# Substitutions in a nanobody against an archaeal thermonuclease family protein

Target, an archaeal thermonuclease family protein (possibly one domain of it): MVQRKKSVRRKVQKVIDGDTFTVRNRVGGSQYIRVAGVNAPEKGQRGYASAKKDLSKLKGKTVTLRPKAKSYGRTVADVIYKRKKLRDK

Starting nanobody, numbered sequentially like the target: QVQLQESGGGSVQAGGSLKLSCAASGRTGRVLMWGWFRQAPGQDREFVATIEWNGSTDYADSVKGRFTISRDNAKNTGYLQMNSLKPEDTAVYYCAAIIADEDDPDSASRYWGQGTQVTVSS

The predicted pose of the binder on its target:
Amino acid sequence: MVQRKKSVRRKVQKVIDGDTFTVRNRVGGSQYIRVAGVNAPEKGQRGYASAKKDLSKLKGKTVTLRPKAKSYGRTVADVIYKRKKLRDK
Amino acid sequence: QVQLQESGGGSVQAGGSLKLSCAASGRTGRVLMWGWFRQAPGQDREFVATIEWNGSTDYADSVKGRFTISRDNAKNTGYLQMNSLKPEDTAVYYCAAIIADEDDPDSASRYWGQGTQVTVSS
Repeated sequence: MVQRKKSVRRKVQKVIDGDTFTVRNRVGGSQYIRVAGVNAPEKGQRGYASAKKDLSKLKGKTVTLRPKAKSYGRTVADVIYKRKKLRDK
Repeated sequence: QVQLQESGGGSVQAGGSLKLSCAASGRTGRVLMWGWFRQAPGQDREFVATIEWNGSTDYADSVKGRFTISRDNAKNTGYLQMNSLKPEDTAVYYCAAIIADEDDPDSASRYWGQGTQVTVSS
């Protein structure tokens, strides 16, 4: 049966910044997950460390990923934890 | 800290080739991913290619079959071989790297180089 976009569950491994983390097994062809709907500061910008610290609360936790697109070598996905989708406040 | 330095840019006639290099220096952990991006005047930065630690690659459709990304882990260096260059490939090329943080196995950081100009004349 041909599969279309599906949600998958993955453990958060490494956090890169406030909107990107890694998983062990690829999703959408990449181990790098870009959180859809979150635009975190880049390294060197105000708020970078705080945003990274916030996302880092998910390290070791299992999240549900719904892939949406590919961008900059990352899989852009909705990230759901405890039935809530991560997004900018 | 960690610095990325691009080299190998320059001018070439259409149909020609260039090889870009990006060297990581400073206190570096394992480079998890190398990437190349480019930016032409008046445009947003565009994805070109990535290579993961395990050798898996991804390319923008506009460069598939012409560009090859590679890495040399012993030299902490990423490469972009650009063949069959077109005037549309003219841009500043930026390398990026995602590098594991020292002393934290669950954290990594993204770094950007300063950019190198590639100009392809007809």

All structures and outcomes here are computed predictions, and none has been confirmed by experiment.

## 1. Positions 50, 56 and 107

Changing binder Thr50 to Gly, Ser56 to Leu and Ser107 to Ile greatly worsened predicted binding. In CDR2, Thr50 had grazed target Tyr72 and Gly73, and Ser56 had hydrogen-bonded to target Arg26. Ser107, in CDR3, had hydrogen-bonded to target Lys52. The variant could not be placed reliably, perhaps because hydrocarbon side chains suit these polar partners poorly. The starting design remained the parent.

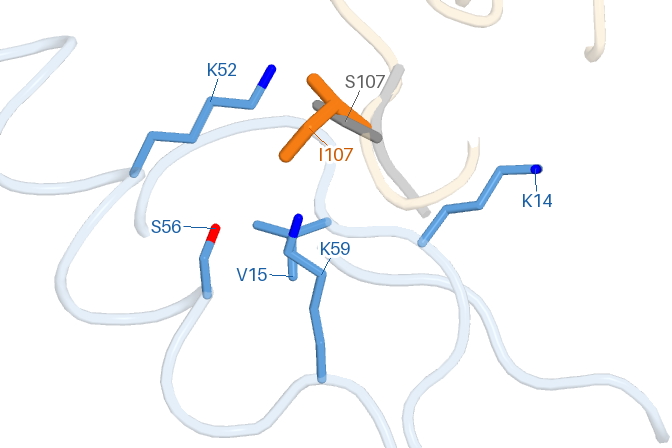
Ser107 to Ile, overlaid on the parent's pose near target Lys52 and Lys59, with the old side chain gray, the new one orange and target residues blue. In every panel, a dashed line is a polar contact in that particular model; only those that persist from model to model count as bonds in the text.

## 2. Position 100

The Ala100 to Glu variant was predicted to bind more strongly than the parent. This CDR3 alanine had made no steady contact, whereas glutamate lay against target Lys14 and formed a salt bridge with it. Binder Ser109 also gained contact with target Lys43. An acid apparently suited the neighbouring lysine, and this variant became the parent.

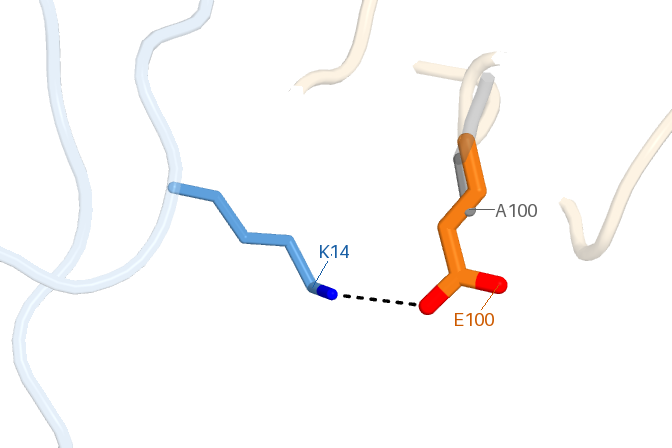
Ala100 to Glu, beside target Lys14.

## 3. Position 108

With Ala108 to Gly in CDR3, expected binding was on par with the parent's. Both residues hydrogen-bonded through their backbone to target Lys52 and to the backbone of target Val15, which suggests that the methyl group was dispensable. The parent was kept.

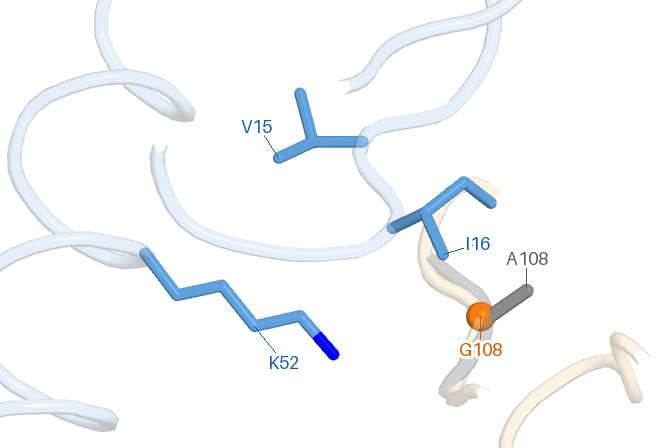
Ala108 to Gly, with target Val15, Ile16 and Lys52.

## 4. Positions 98, 106 and 111

Ile98 to Val, Asp106 to Lys and Tyr111 to Glu, all in CDR3, probably made a worse binder. Valine still touched target Ile16 and Tyr32. Lysine kept the backbone bond to target Val15 but rested against target Lys59, a like charge. Glutamate replaced the tyrosine's packing against target Lys43 with a salt bridge, while binder Ser109 lost touch with that lysine. A new salt bridge thus did not guarantee a gain, and the variant was dropped.

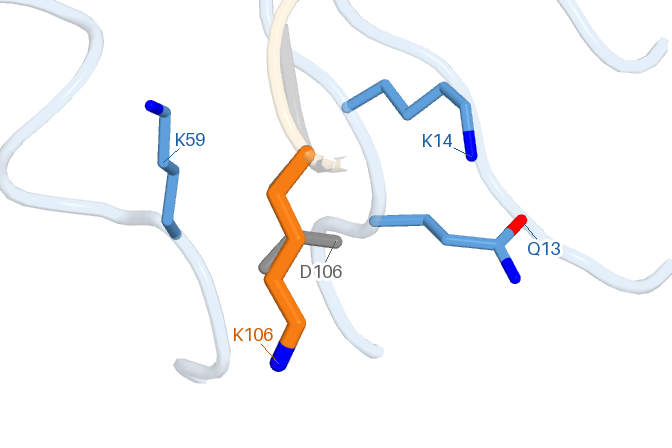
Asp106 to Lys, with target Gln13, Lys14 and Lys59.

## 5. Positions 54, 100 and 108

Together, Asn54 to Trp, Glu100 to Tyr and Ala108 to Trp severely compromised predicted affinity. Asn54, in CDR2, had lightly touched target Arg26. Tyrosine removed the charge that paired with target Lys14, and tryptophan may have been too bulky at 108, where the backbone approached target Val15. No trustworthy pose emerged to test these ideas, and the parent stayed.

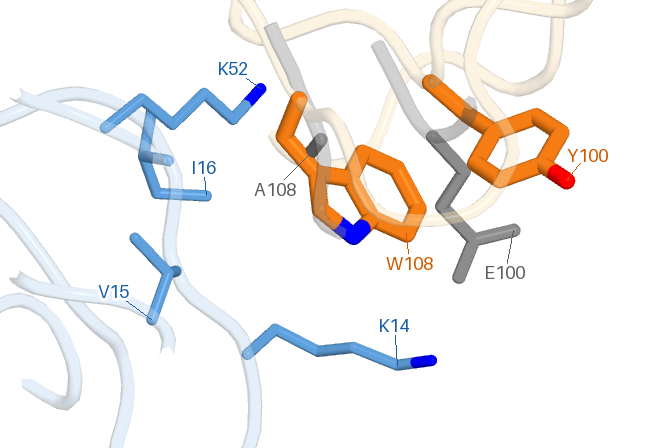
Ala108 to Trp and Glu100 to Tyr, with target Lys14, Val15, Ile16 and Lys52.

## 6. Position 98

Ile98 to Pro was examined next, and it diminished modelled binding. Isoleucine had covered target Ile16 and Tyr32, but proline reached only Ile16. Binder Asp106 also lost its backbone bond to target Val15, so the constrained ring may have both reduced hydrophobic contact and shifted CDR3. Isoleucine was retained.

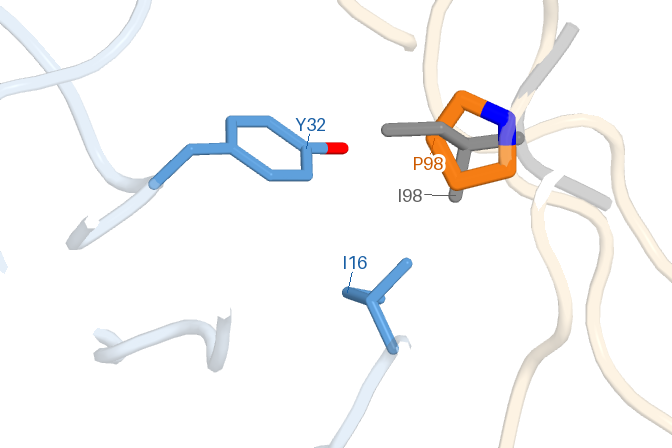
Ile98 to Pro, with target Ile16 and Tyr32.

## 7. Positions 101, 104 and 111

The predicted verdict on Asp101 to Tyr, Asp104 to Tyr and Tyr111 to Lys was much weaker binding. These CDR3 aspartates had formed salt bridges with target Lys52 and Lys59, respectively, and Tyr111 had leaned on target Lys43. Removing acids and adding a base plausibly mismatched this lysine-rich surface. The variant had no dependable pose and was discarded.

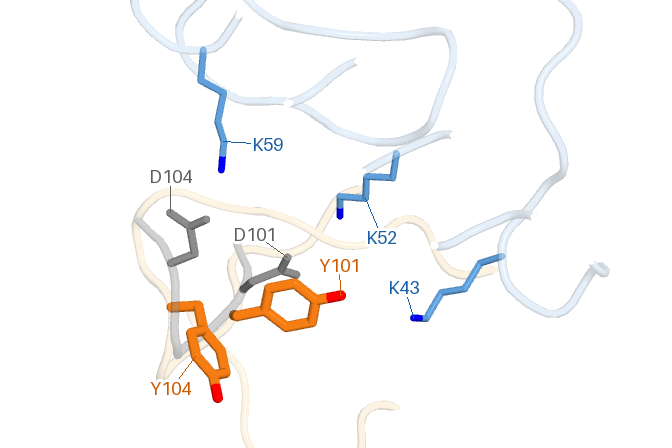
Asp101 to Tyr and Asp104 to Tyr, overlaid on the parent's pose near target Lys43, Lys52 and Lys59.

## 8. Positions 52, 107 and 109

The variant with Glu52 to Asp, Ser107 to Trp and Ser109 to Tyr seemed, in prediction, to bind far less strongly than the parent. Glu52, in CDR2, had paired with target Arg26 and touched target Tyr32, and both serines had hydrogen-bonded to target Lys52. The shorter acid or the large rings could have been responsible, but the binder's placement was too uncertain to tell. The parent stood.

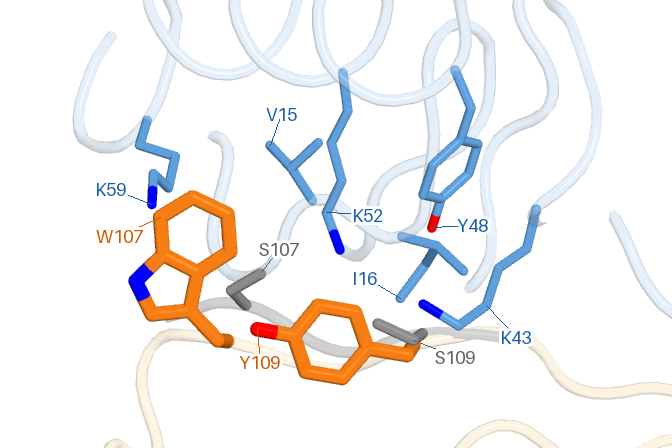
Ser107 to Trp and Ser109 to Tyr, overlaid on the parent's pose near target Lys43, Tyr48, Lys52 and Lys59.

## 9. Position 107

For Ser107 to Pro, expected binding was far weaker than the parent's. Proline lacks the hydroxyl available to bond with target Lys52, and it restricts the backbone. This substitution alone left no credible pose, suggesting that the site needed a small polar residue. Serine stayed.

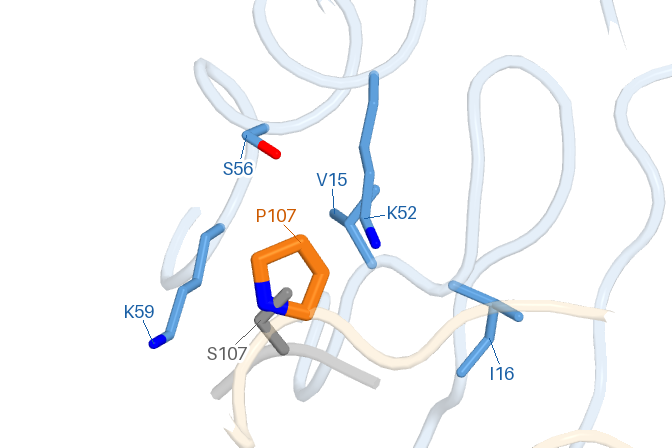
Ser107 to Pro, with target Val15, Lys52 and Lys59.

## 10. Positions 58, 98 and 101

Asp58 to Leu, Ile98 to Tyr and Asp101 to Tyr gave a probably weaker binder. In CDR2, leucine gave up a salt bridge with target Lys70 and only brushed target Gly73. Tyr98 still met target Ile16 and Tyr32, while Tyr101 exchanged the salt bridge to target Lys52 for a hydrogen bond.

Elsewhere, binder Arg110 gained a salt bridge with target Glu42, but binder Asp104 and Asp106 lost their bonds to target Lys59 and Val15. The loosening of this CDR3 stretch may have outweighed the gains. The parent was unchanged.

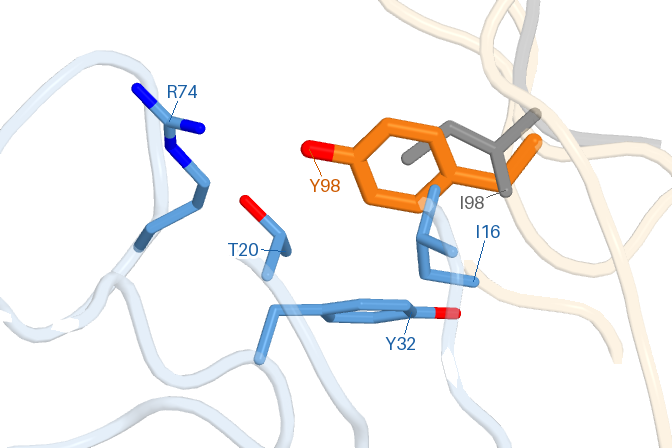
Ile98 to Tyr, with target Ile16, Thr20, Tyr32 and Arg74.

## 11. Positions 33, 98 and 109

Combining Met33 to Arg, Ile98 to Leu and Ser109 to Thr reduced predicted affinity. Arg33, in CDR1, kept contact with target Tyr32 and added a hydrogen bond to the backbone of target Gly73. Leucine and threonine preserved their predecessors' contacts. The contacts therefore did not explain the decline, and the variant was set aside.

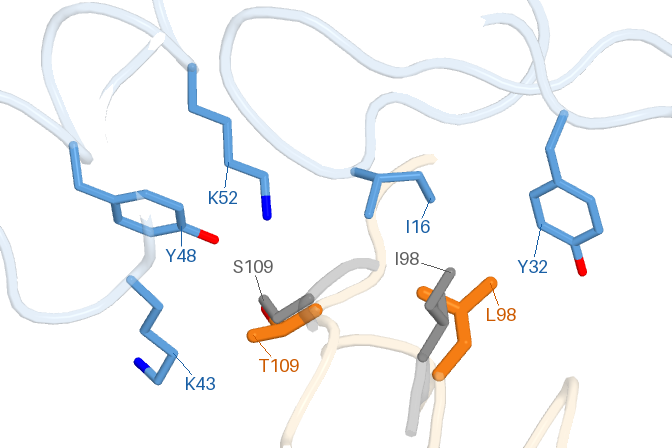
Ser109 to Thr and Ile98 to Leu, with target Ile16, Tyr32, Lys43 and Lys52.

## 12. Positions 54, 58 and 111

Asn54 to Thr, Asp58 to Leu and Tyr111 to Ser together weakened modelled binding. Thr54 lost the faint contact with target Arg26, Leu58 again forfeited the salt bridge to target Lys70, and Ser111 scarcely reached target Lys43. Contact had thinned with little in return, a plausible reason for the result. The parent was kept.

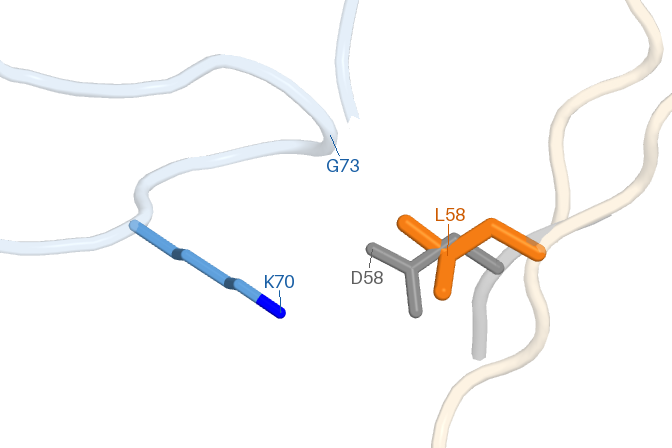
Asp58 to Leu, with target Lys70 and Gly73.

## 13. Positions 105, 107 and 111

With Pro105 to Asn, Ser107 to Asn and Tyr111 to Asn, all in CDR3, predicted binding worsened. The asparagines hydrogen-bonded to target Lys14 (through the binder's backbone, as proline had), Lys52 and Lys43, respectively. However, binder Asp101 lost its salt bridge to target Lys52, and binder Asp106 and Ala108 lost their backbone bonds to target Val15. Local polar bonds apparently could not compensate for a disturbed loop, and the parent remained.

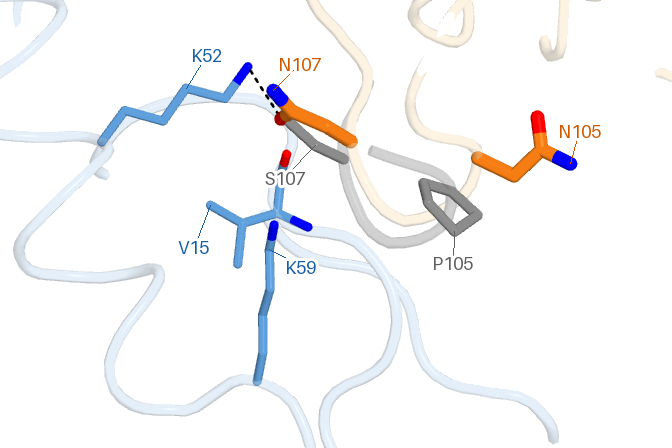
Ser107 to Asn and Pro105 to Asn, with target Val15, Lys52 and Lys59.

## 14. Positions 58, 106 and 109

The variant with Asp58 to His, Asp106 to Tyr and Ser109 to Thr was predicted to bind more strongly than the parent. Histidine traded the salt bridge to target Lys70 for packing against target Gly73, so that bridge was evidently not essential. Tyrosine kept the backbone bond to target Val15 and lay against target Lys59, whose long hydrocarbon stem can suit an aromatic ring. Threonine retained contact with target Lys43 but lost the hydrogen bond to target Lys52.

Added packing may explain the gain, although no single substitution could be credited. All three passed into the new parent.

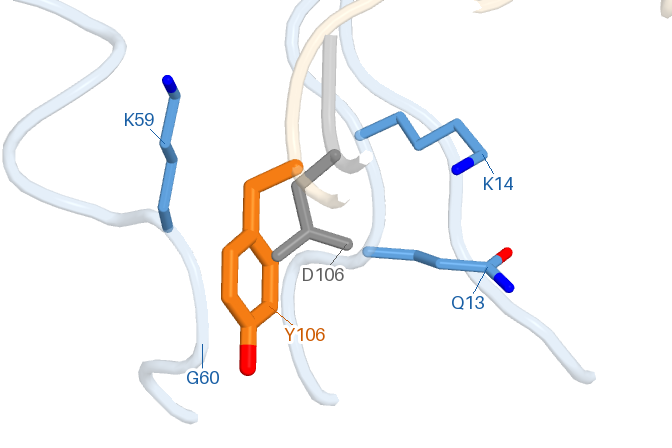
Asp106 to Tyr, with target Gln13, Lys14, Lys59 and Gly60.

## 15. Positions 53, 105 and 108

For Trp53 to Glu, Pro105 to Ile and Ala108 to Gly, expected binding was far stronger than the parent's. Position 53, in CDR2, made no steady contact before or after, and Ile105 and Gly108 kept the existing backbone bonds. Nearby, binder Glu52 and Asn54 released target Arg26, and Glu52 engaged target Ser30 and the backbone of target Gln31.

This CDR2 rearrangement, or extra negative charge near a basic target, may have helped. Gly108 alone had been neutral in an earlier parent, and the cause remained unresolved. The variant became the parent.

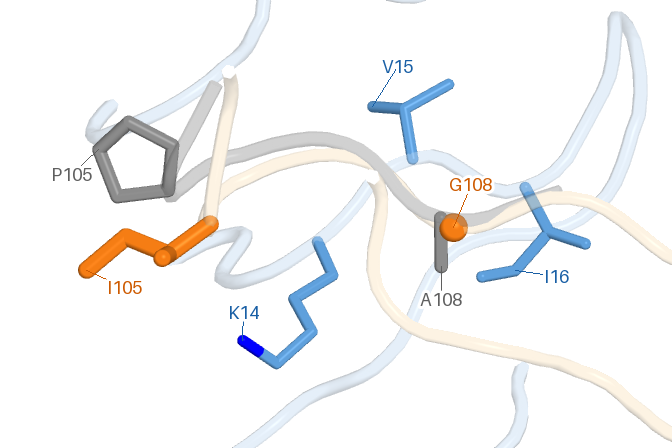
Ala108 to Gly and Pro105 to Ile, with target Lys14, Val15 and Ile16.

## 16. Positions 32, 58 and 109

Leu32 to Gln, His58 to Glu and Thr109 to Glu probably made a much worse binder. Leu32, in CDR1, had rested against target Lys14, His58 against target Ser30 and Gly73, and Thr109 against target Lys43. No reliable pose was found, so added acids evidently did not always help, perhaps because these sites depended on close packing. The parent was retained.

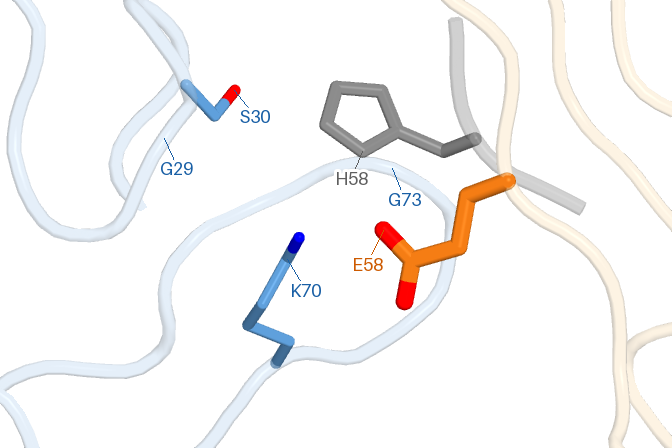
His58 to Glu, with target Gly29, Ser30, Lys70 and Gly73.

## What the predictions favor

Variant 15 was the best design, with a confidently modelled interface and far stronger predicted binding than the start. It carried Trp53 to Glu, Asp58 to His, Ala100 to Glu, Pro105 to Ile, Asp106 to Tyr, Ala108 to Gly and Ser109 to Thr.

Final sequence: QVQLQESGGGSVQAGGSLKLSCAASGRTGRVLMWGWFRQAPGQDREFVATIEENGSTHYADSVKGRFTISRDNAKNTGYLQMNSLKPEDTAVYYCAAIIEDEDDIYSGTRYWGQGTQVTVSS

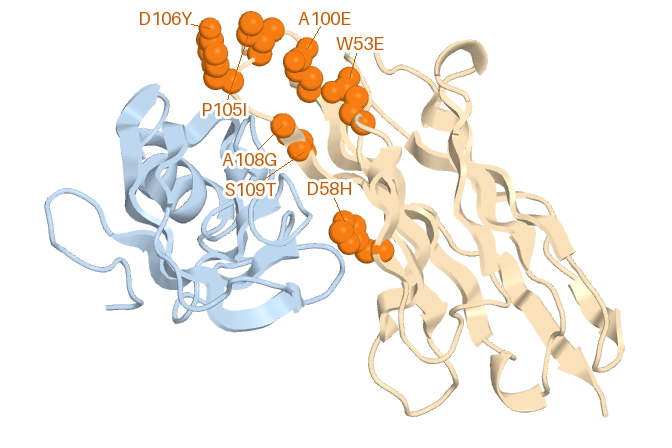
The final complex, with the target pale blue, the binder pale orange and side chains that differ from the start as orange spheres.

The predictions favored acids at binder positions 100, 101 and 104, facing target Lys14, Lys52 and Lys59. Of these, only Glu100 was tested alone. They also favored a CDR3 backbone bonded to target Val15 through positions 106 and 108, with alanine or glycine at 108 and serine at 107, which finally bonded to target Lys59.

Packing came from binder Leu32 against target Lys14, Met33 and Ile98 around target Tyr32, Tyr106 against target Lys59, Thr109 against target Lys43 and framework Phe47 against target Tyr72. In CDR2, polar Glu52, Asn54 and Ser56 engaged target Ser30, Gln31 and Arg26, while His58 lay against target Ser30 and Gly73.

The clearest thing to avoid was proline at 98 or 107. Mostly from combined substitutions, the predictions also argued against other replacements of Ile98, Ser107 or Tyr111, bulky rings at 108 or 109, and removal of the acids at 100, 101 and 104.